Researcher: The target is a YdhG-like domain-containing protein from Bacteroidota, possibly just one domain of it: MTNVDAYITNIEGTQGEIMTVLNDIIMNNDRMESKLRYGIPFYFQKSWVCYLNPLKMGGIELCFLRAIELSNENGLLDFKKRKQVAGITYSSLEDINLTHLIPVIQEALILDESVKYESKRNK

The starting design is an 84-residue minibinder: MSLEDIIVEAFARNPEPLVRAMRLIARRAEENGLFRELQRVRKSFFDLFAAGDNREEKIRYARRIVRRAERDFGLTLEEIEETL

Predicted starting complex, target first:
């Protein structure tokens, strides 16, 4: 938690602003914890749920590790060339839509809570 | 119109200065170990963002953030104004 907070406050510009908002939204779940992994913010409850990936061209991709197991009913999750992981790309604060984002996060948390070791979860 | 009111109106209207203020608060919290206080003000920040187009709620939460910044983090209105 503290290490992720320090990391985000030291990221300048629009990326830092987007990370600040996304981190707050993600951490508004009581059991969510955060840790720096591979130099970027990762978030977990029982297992790893999502992470914030700063993009070379600017913006932030919020990636879900088990996206293949999520409904993606609004089409927000972009797999690109990945098979298991998909994300939502934010280029500005205006791109952040809680009505669309919160359901994705909540589905991911339900998945993390309900799918045990016999699941199709990534290993 | 008070300085507090000017800041609160700006935060309710424009996310960029508010996000800058939240980052300032986070730095102060890190420097002084104010992590529970940071959690509380972040809840108000989330509620402000979740209020969407409800300006009255945005004003209410923005004022709460400003007052907590002063009370809990020792920031002056002048320091907060610098985020505008």
């Amino acid at each position: 938690m503290t290490n992720v907070d320090a990391y985000i406050t030291n990221i300048e510009g629009t990326q830092g602003e987007i990370m600040t908002v996304l981190n707050d939204i993600i951490m508004n779940n009581d059991r969510m914890e955060s840790k720096l992994r591979y130099g970027i913010p990762f978030y977990f409850q029982k297992s790893w749920v999502c992470y914030l990936n700063p993009l070379k061209m600017g913006g932030i991709e919020l990636c879900f590790l088990r996206a293949i197991e999520l409904s993606n009913e609004n089409g927000l999750l972009d797999f690109k060339k990945r098979k298991q992981v998909a994300g939502i790309t934010y280029s500005s604060l205006e791109d952040i839509n809680l009505t669309h984002l919160i359901p994705v996060i909540q589905e991911a948390l339900i998945l993390d809570e309900s799918v045990k070791y016999e699941s199709k979860r990534n290993k | 119109m008070s300085l507090e009111d000017i800041i609160v109106e700006a935060f309710a209207r424009n996310p960029e200065p508010l996000v800058r203020a939240m980052r300032l608060i986070a730095r102060r919290a890190e420097e002084n170990g104010l992590f529970r206080e940071l959690q509380r003000v972040r809840k108000s920040f989330f509620d402000l963002f979740a209020a969407g187009d409800n300006r009255e709620e945005k004003i209410r939460y923005a004022r709460r953030i400003v007052r907590r910044a002063e009370r809990d983090f020792g920031l002056t209105l002048e320091e907060i104004e610098e985020t505008l």

Where do they meet?

Modeller: The binder's second and third helices lie across a mostly helical site. Binder R23 reaches the target backbone around I8 to G16, R42 pairs with target D5, and V19, F45 and F46 cover a patch that includes target V21, I25, L93 and L98. All structures and binding effects in this ranked series of variants are computed, not measured.

Researcher: The first candidate combines F35A and F49L in helix 3. What happens?

Modeller: Binder F35 rests against target M1, and F49 against target V21, I96 and L98. The pair ranks higher and becomes the working design. A35 only grazes target M1, L49 keeps target L98, and binder R42 picks up target D24. Smaller side chains may let the helix settle more comfortably, but neither substitution can be credited separately.

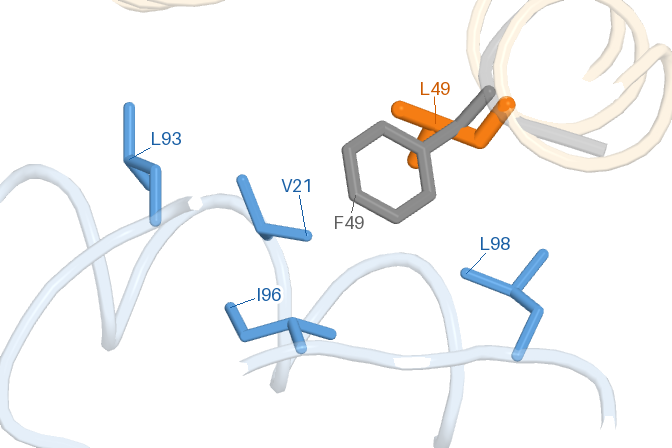
F49L beside target V21, L93, I96 and L98, with the old side chain gray, the new one orange and target residues blue. Only one of the repeated predictions is pictured each time, with dashes for its possible hydrogen bonds; the text follows the consensus of the predictions, so the two can differ.

Researcher: What about E30L, in helix 2?

Modeller: The glutamate lies against target M1 and A6. Replacing it brings a large predicted gain, and L30 is carried forward. Leucine keeps those neighbours and adds target D5 and T9, while binder A35 closes on target M1. It probably covers the nonpolar parts of this surface better, while also removing a negative charge near target D5.

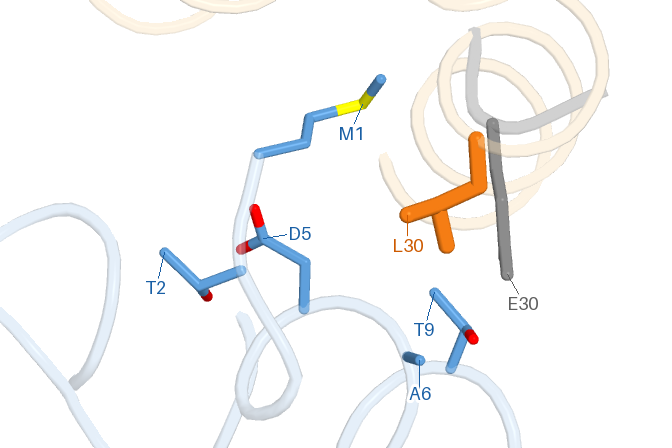
E30L among target M1, T2, D5, A6 and T9.

Researcher: How does R23Q fare in the same helix?

Modeller: The arginine hydrogen-bonds to the backbone of target I8, T9, I11 and G16, and also to T20. The candidate ranks lower, so R23 stays. Glutamine retains just the bond to target G16 and some packing against T20. It seems too short, with too few donors, to replace arginine's network.

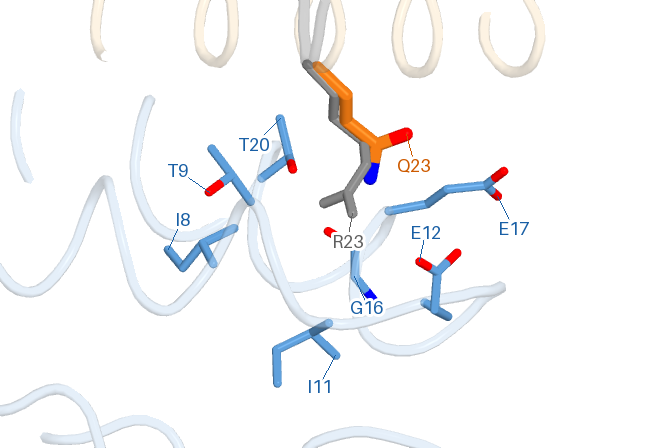
R23Q with target I8, T9, I11, G16 and T20.

Researcher: And R20N in helix 2 together with A50W in helix 3?

Modeller: Binder R20 forms a salt bridge with target E17, and A50 scarcely reaches target L98. This combination comes out behind in the prediction and is dropped. N20 has little contact with target E17, while W50 lies against target L98 and I102. Either the lost salt bridge or the tryptophan's bulk could be responsible.

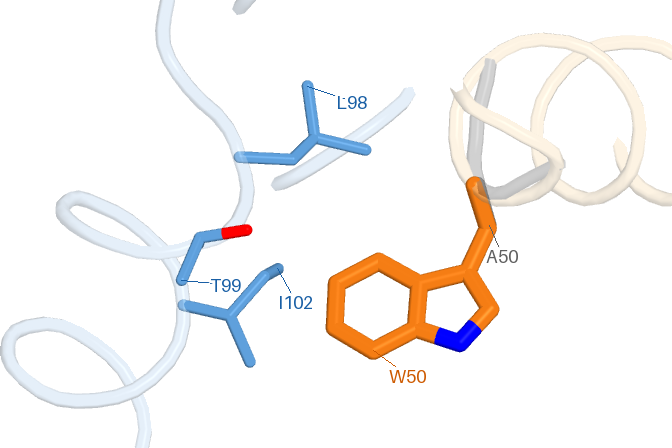
A50W next to target L98, T99 and I102.

Researcher: What does E57L do?

Modeller: E57 sits in helix 4, with no lasting contact with the target. The ranking is essentially unchanged, and the working design keeps glutamate. Leucine makes no steady contact either, as expected for a position away from the interface.

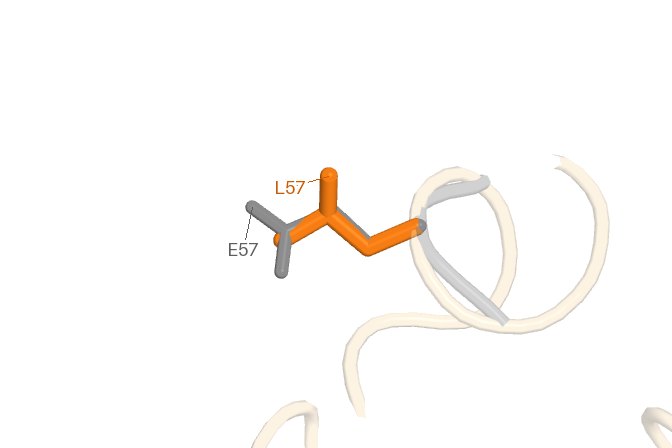
E57L, with no target residue near enough to draw.

Researcher: How about P15L, early in helix 2?

Modeller: The proline only brushes target L93. Leucine is predicted to strengthen binding and joins the working design. It nestles against target L93, although binder L49 loses touch with target L98. The added hydrophobic contact is a plausible reason, and removing proline's backbone constraint may also matter.

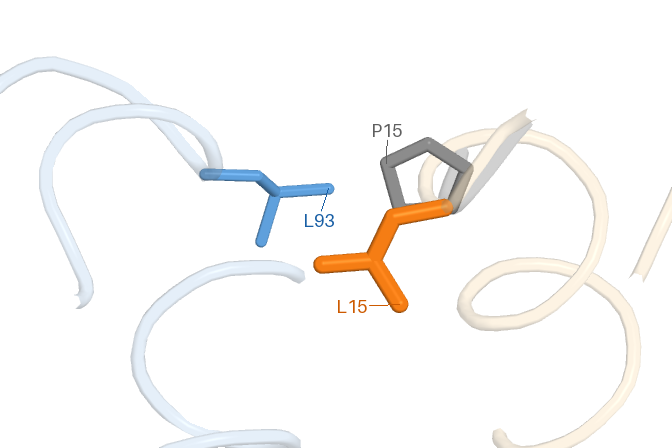
P15L alongside target L93.

Researcher: What follows from I6R, in helix 1?

Modeller: I6 has no stable partner on the target. The candidate comes out ahead in the prediction, so R6 is kept. The arginine has no stable partner either, and the contacts do not explain this result.

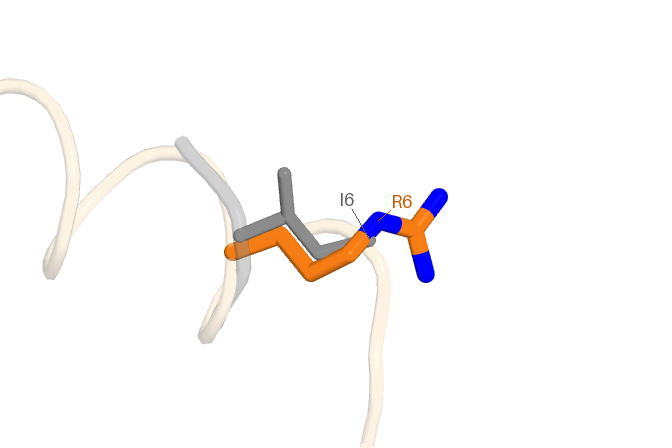
I6R, with no target residue within drawing range.

Researcher: And K43Q, in helix 3?

Modeller: In the working design, K43 makes only glancing contact with target N28. The candidate ranks about level, and lysine stays. Glutamine is just as loosely engaged with that asparagine, and binder F46 slips off target L98. The charge at this position appears to contribute little.

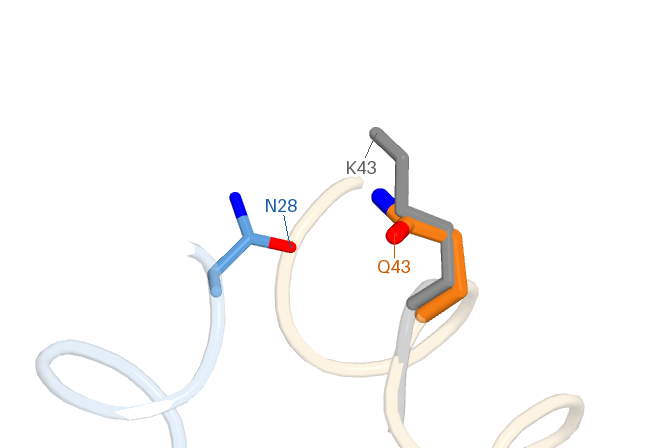
K43Q near target N28.

Researcher: Suppose E16H in helix 2 comes with R42F in helix 3.

Modeller: Binder E16 leans on target L93, while R42 forms a salt bridge with target D5 and touches D24. There is no clear predicted change, and neither substitution is adopted. H16 keeps target L93 and adds a hydrogen bond to target E94. F42 gives up the salt bridge and lies against target T20 and D24, and the backbone of binder F46 bonds to that aspartate. Gains and losses may offset each other.

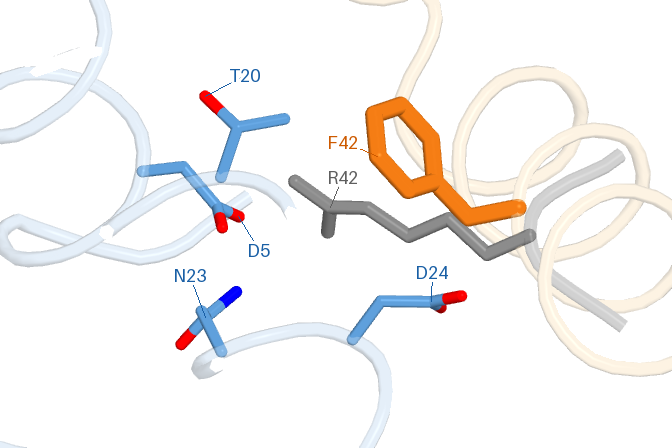
R42F among target D5, T20, N23 and D24.

Researcher: What does E16H do alone?

Modeller: Again the glutamate starts against target L93. The ranking holds about steady, so E16 remains. Histidine makes the same hydrogen bond to target E94, apparently to little benefit, perhaps because water competes for it. By comparison, R42F was probably close to neutral in the previous pair too.

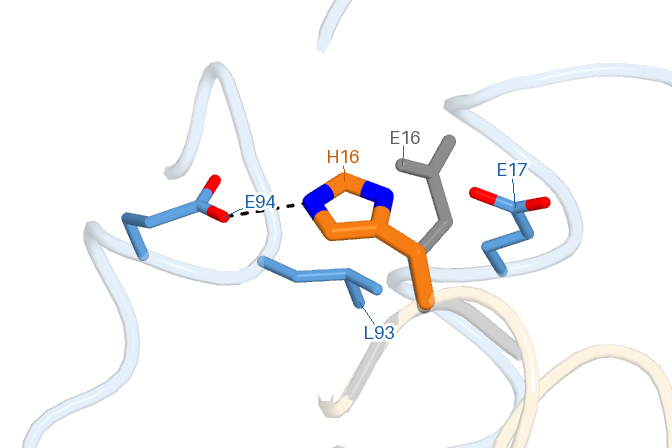
E16H with target E17, L93 and E94.

Researcher: What about R23N and L30F together?

Modeller: Binder R23 holds its network with the target backbone and T20, and L30 covers target M1, D5, A6 and T9. The predicted loss is large, and both substitutions are discarded. Binder N23 bonds only to target T20, and F30 touches only target M1 and A6. Binder V19, A35 and R42 also shed contacts. Disturbing both helix 2 positions likely loosens the wider interface, though this pair cannot apportion the cost.

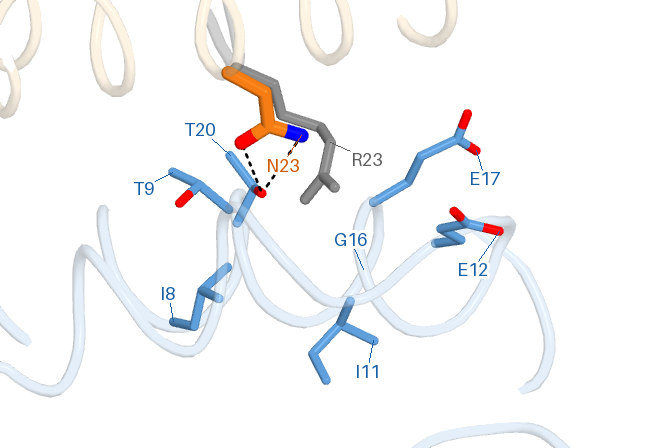
R23N with target I8, T9, I11, G16 and T20.

Researcher: And R20N by itself?

Modeller: By now binder R20 only skims target E17. The candidate ranks about the same and is not kept. Asparagine hydrogen-bonds to that glutamate, with no evident advantage. This points toward A50W as the cause of the earlier pair's loss, but only tentatively, because R20 had a salt bridge to lose in that setting.

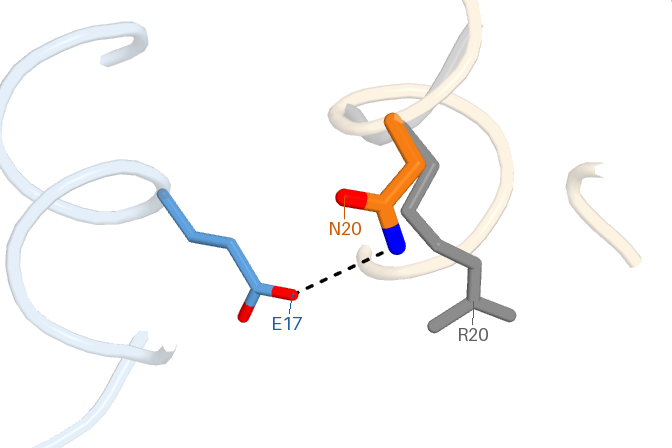
R20N beside target E17.

Researcher: How does L30F do on its own?

Modeller: The leucine spans target M1, D5, A6 and T9. With phenylalanine, the candidate is expected to be a weaker binder, so L30 stays. The ring keeps target M1 and A6 but misses D5 and T9, suggesting that shape matters as well as hydrophobicity. The drop is smaller than with R23N included, which implies that both substitutions hurt that pair.

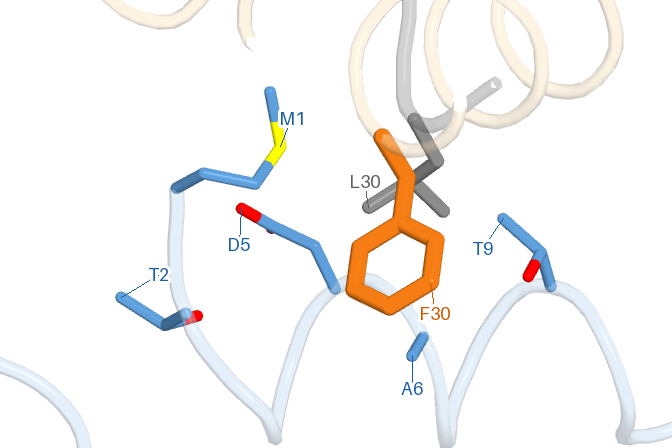
L30F among target M1, T2, D5, A6 and T9.

Researcher: What about R20K?

Modeller: The arginine, again, is at the fringe of target E17. The prediction hardly moves, and R20 is retained. Lysine keeps the positive charge and rests against that glutamate. With arginine, asparagine and lysine ranking alike, the position seems tolerant of different polar side chains.

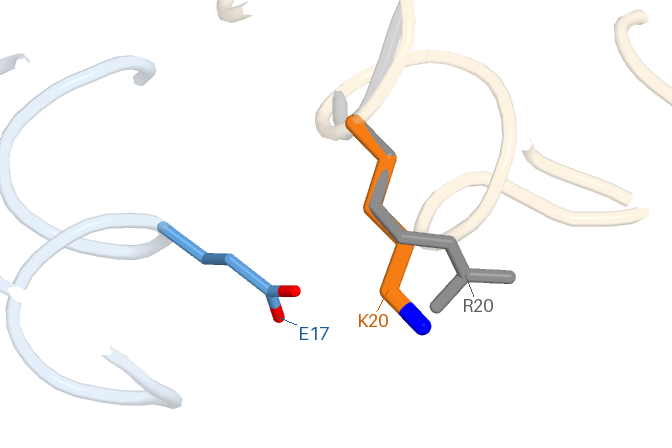
R20K next to target E17.

Researcher: And E16I?

Modeller: Binder E16 sits against target L93. Neither a gain nor a loss is predicted, so the working design stands. Isoleucine touches the same leucine, and binder R20 forms a salt bridge with target E17. Glutamate, histidine and isoleucine all reach target L93, which may be all this position needs to do.

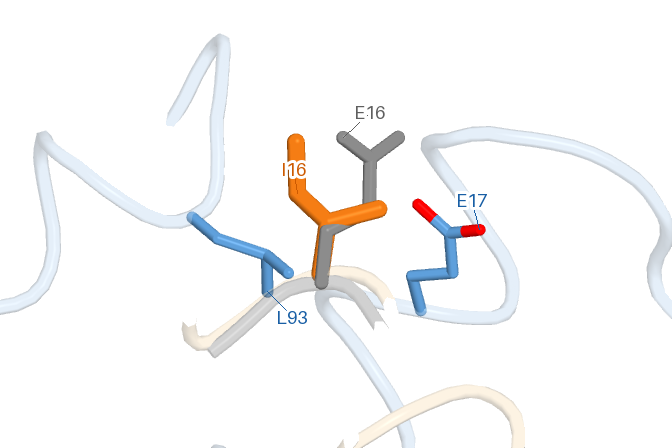
E16I with target E17 and L93.

Researcher: What happens with R27M, in helix 2?

Modeller: Binder R27 donates a hydrogen bond to the backbone of target T9. Methionine is predicted to weaken binding, so the arginine stays. M27 still lies against that threonine, but its side chain has no donor to offer. Nonpolar contact apparently does not make up for the missing bond.

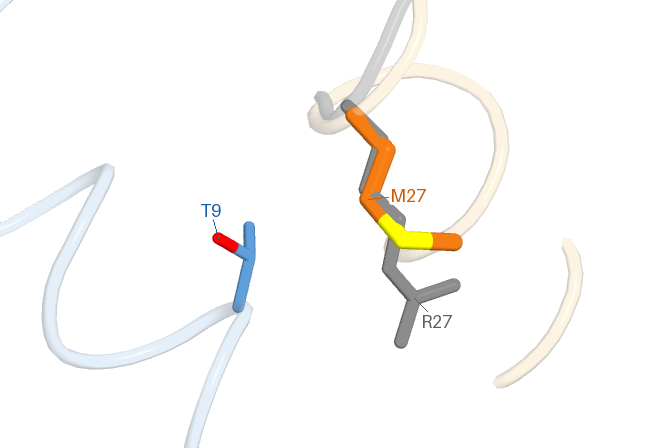
R27M beside target T9.

Researcher: How does E57L fare on the current working design?

Modeller: The helix 4 glutamate still has no regular contact with the target. Once more the result is roughly a tie, and the substitution is left out. Leucine finds no partner here either, so the intervening changes do not appear to bring this position into play.

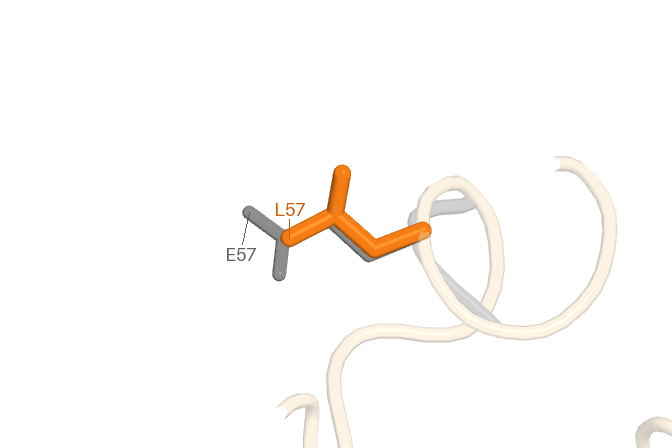
E57L, with no target residue close enough to show.

Researcher: And G33V, in the loop between helices 2 and 3?

Modeller: The glycine makes only faint contact with target M1. The candidate ranks on a par with the working design, and G33 remains. Valine does settle against that methionine, but binder F46 loses target L98. The new contact may simply add little, since other binder side chains already surround target M1.

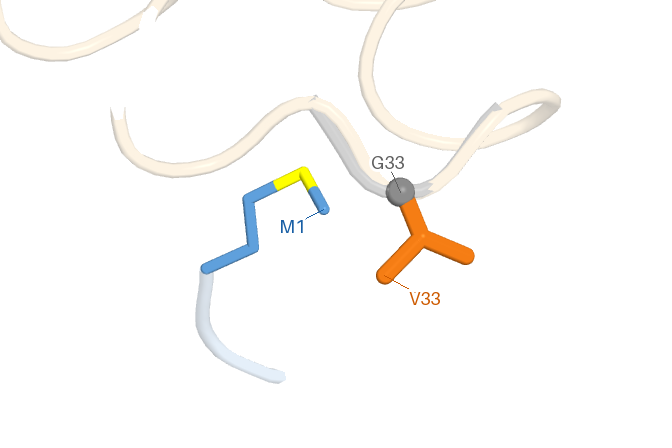
G33V next to target M1.

Researcher: Which design ranks highest overall?

Modeller: The one carrying I6R, P15L, E30L, F35A and F49L. It ranks far higher than the start, and its interface is predicted with confidence. Its sequence is: MSLEDRIVEAFARNLEPLVRAMRLIARRALENGLARELQRVRKSFFDLLAAGDNREEKIRYARRIVRRAERDFGLTLEEIEETL

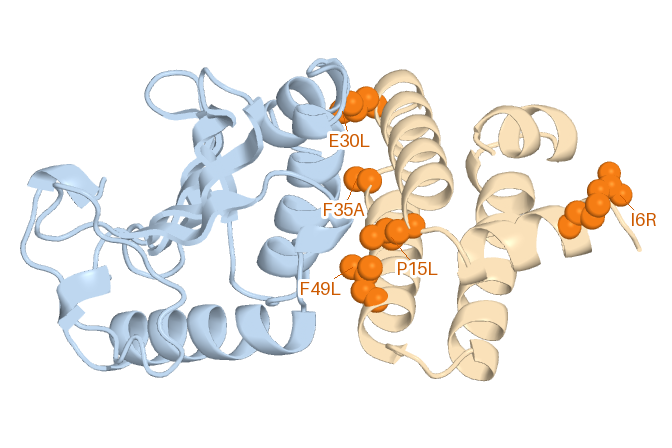
The whole final complex, with the target pale blue, the binder pale orange and the side chains that differ from the start as orange spheres.

Researcher: So what does this target want from a binder?

Modeller: The predictions favor a helix 2 that combines hydrogen bonds to the target backbone with well-fitted nonpolar side chains. Arginine at binder position 23 reaches the backbone of target I8, T9, I11 and G16, and arginine at 27 adds a bond to target T9. Leucine at 30 covers target M1, D5, A6 and T9, and brings the largest predicted gain. Leucine at 15 joins binder V19 against target L93.

In helix 3, binder F45 and F46 lie over target V21, I25, L98 and I102, though no candidate tests replacing them. Alanine at 35 and leucine at 49 are favored as a pair over two phenylalanines. Away from the interface, arginine at 6 is also favored, for no reason the contacts reveal. Binder positions 16, 20, 33, 43 and 57, and probably 42, tolerate the substitutions tried without a clear gain.

The predictions argue against shorter polar side chains at binder position 23, methionine at 27, and either glutamate or phenylalanine at 30. With less certainty, they also argue against a bulky tryptophan at 50.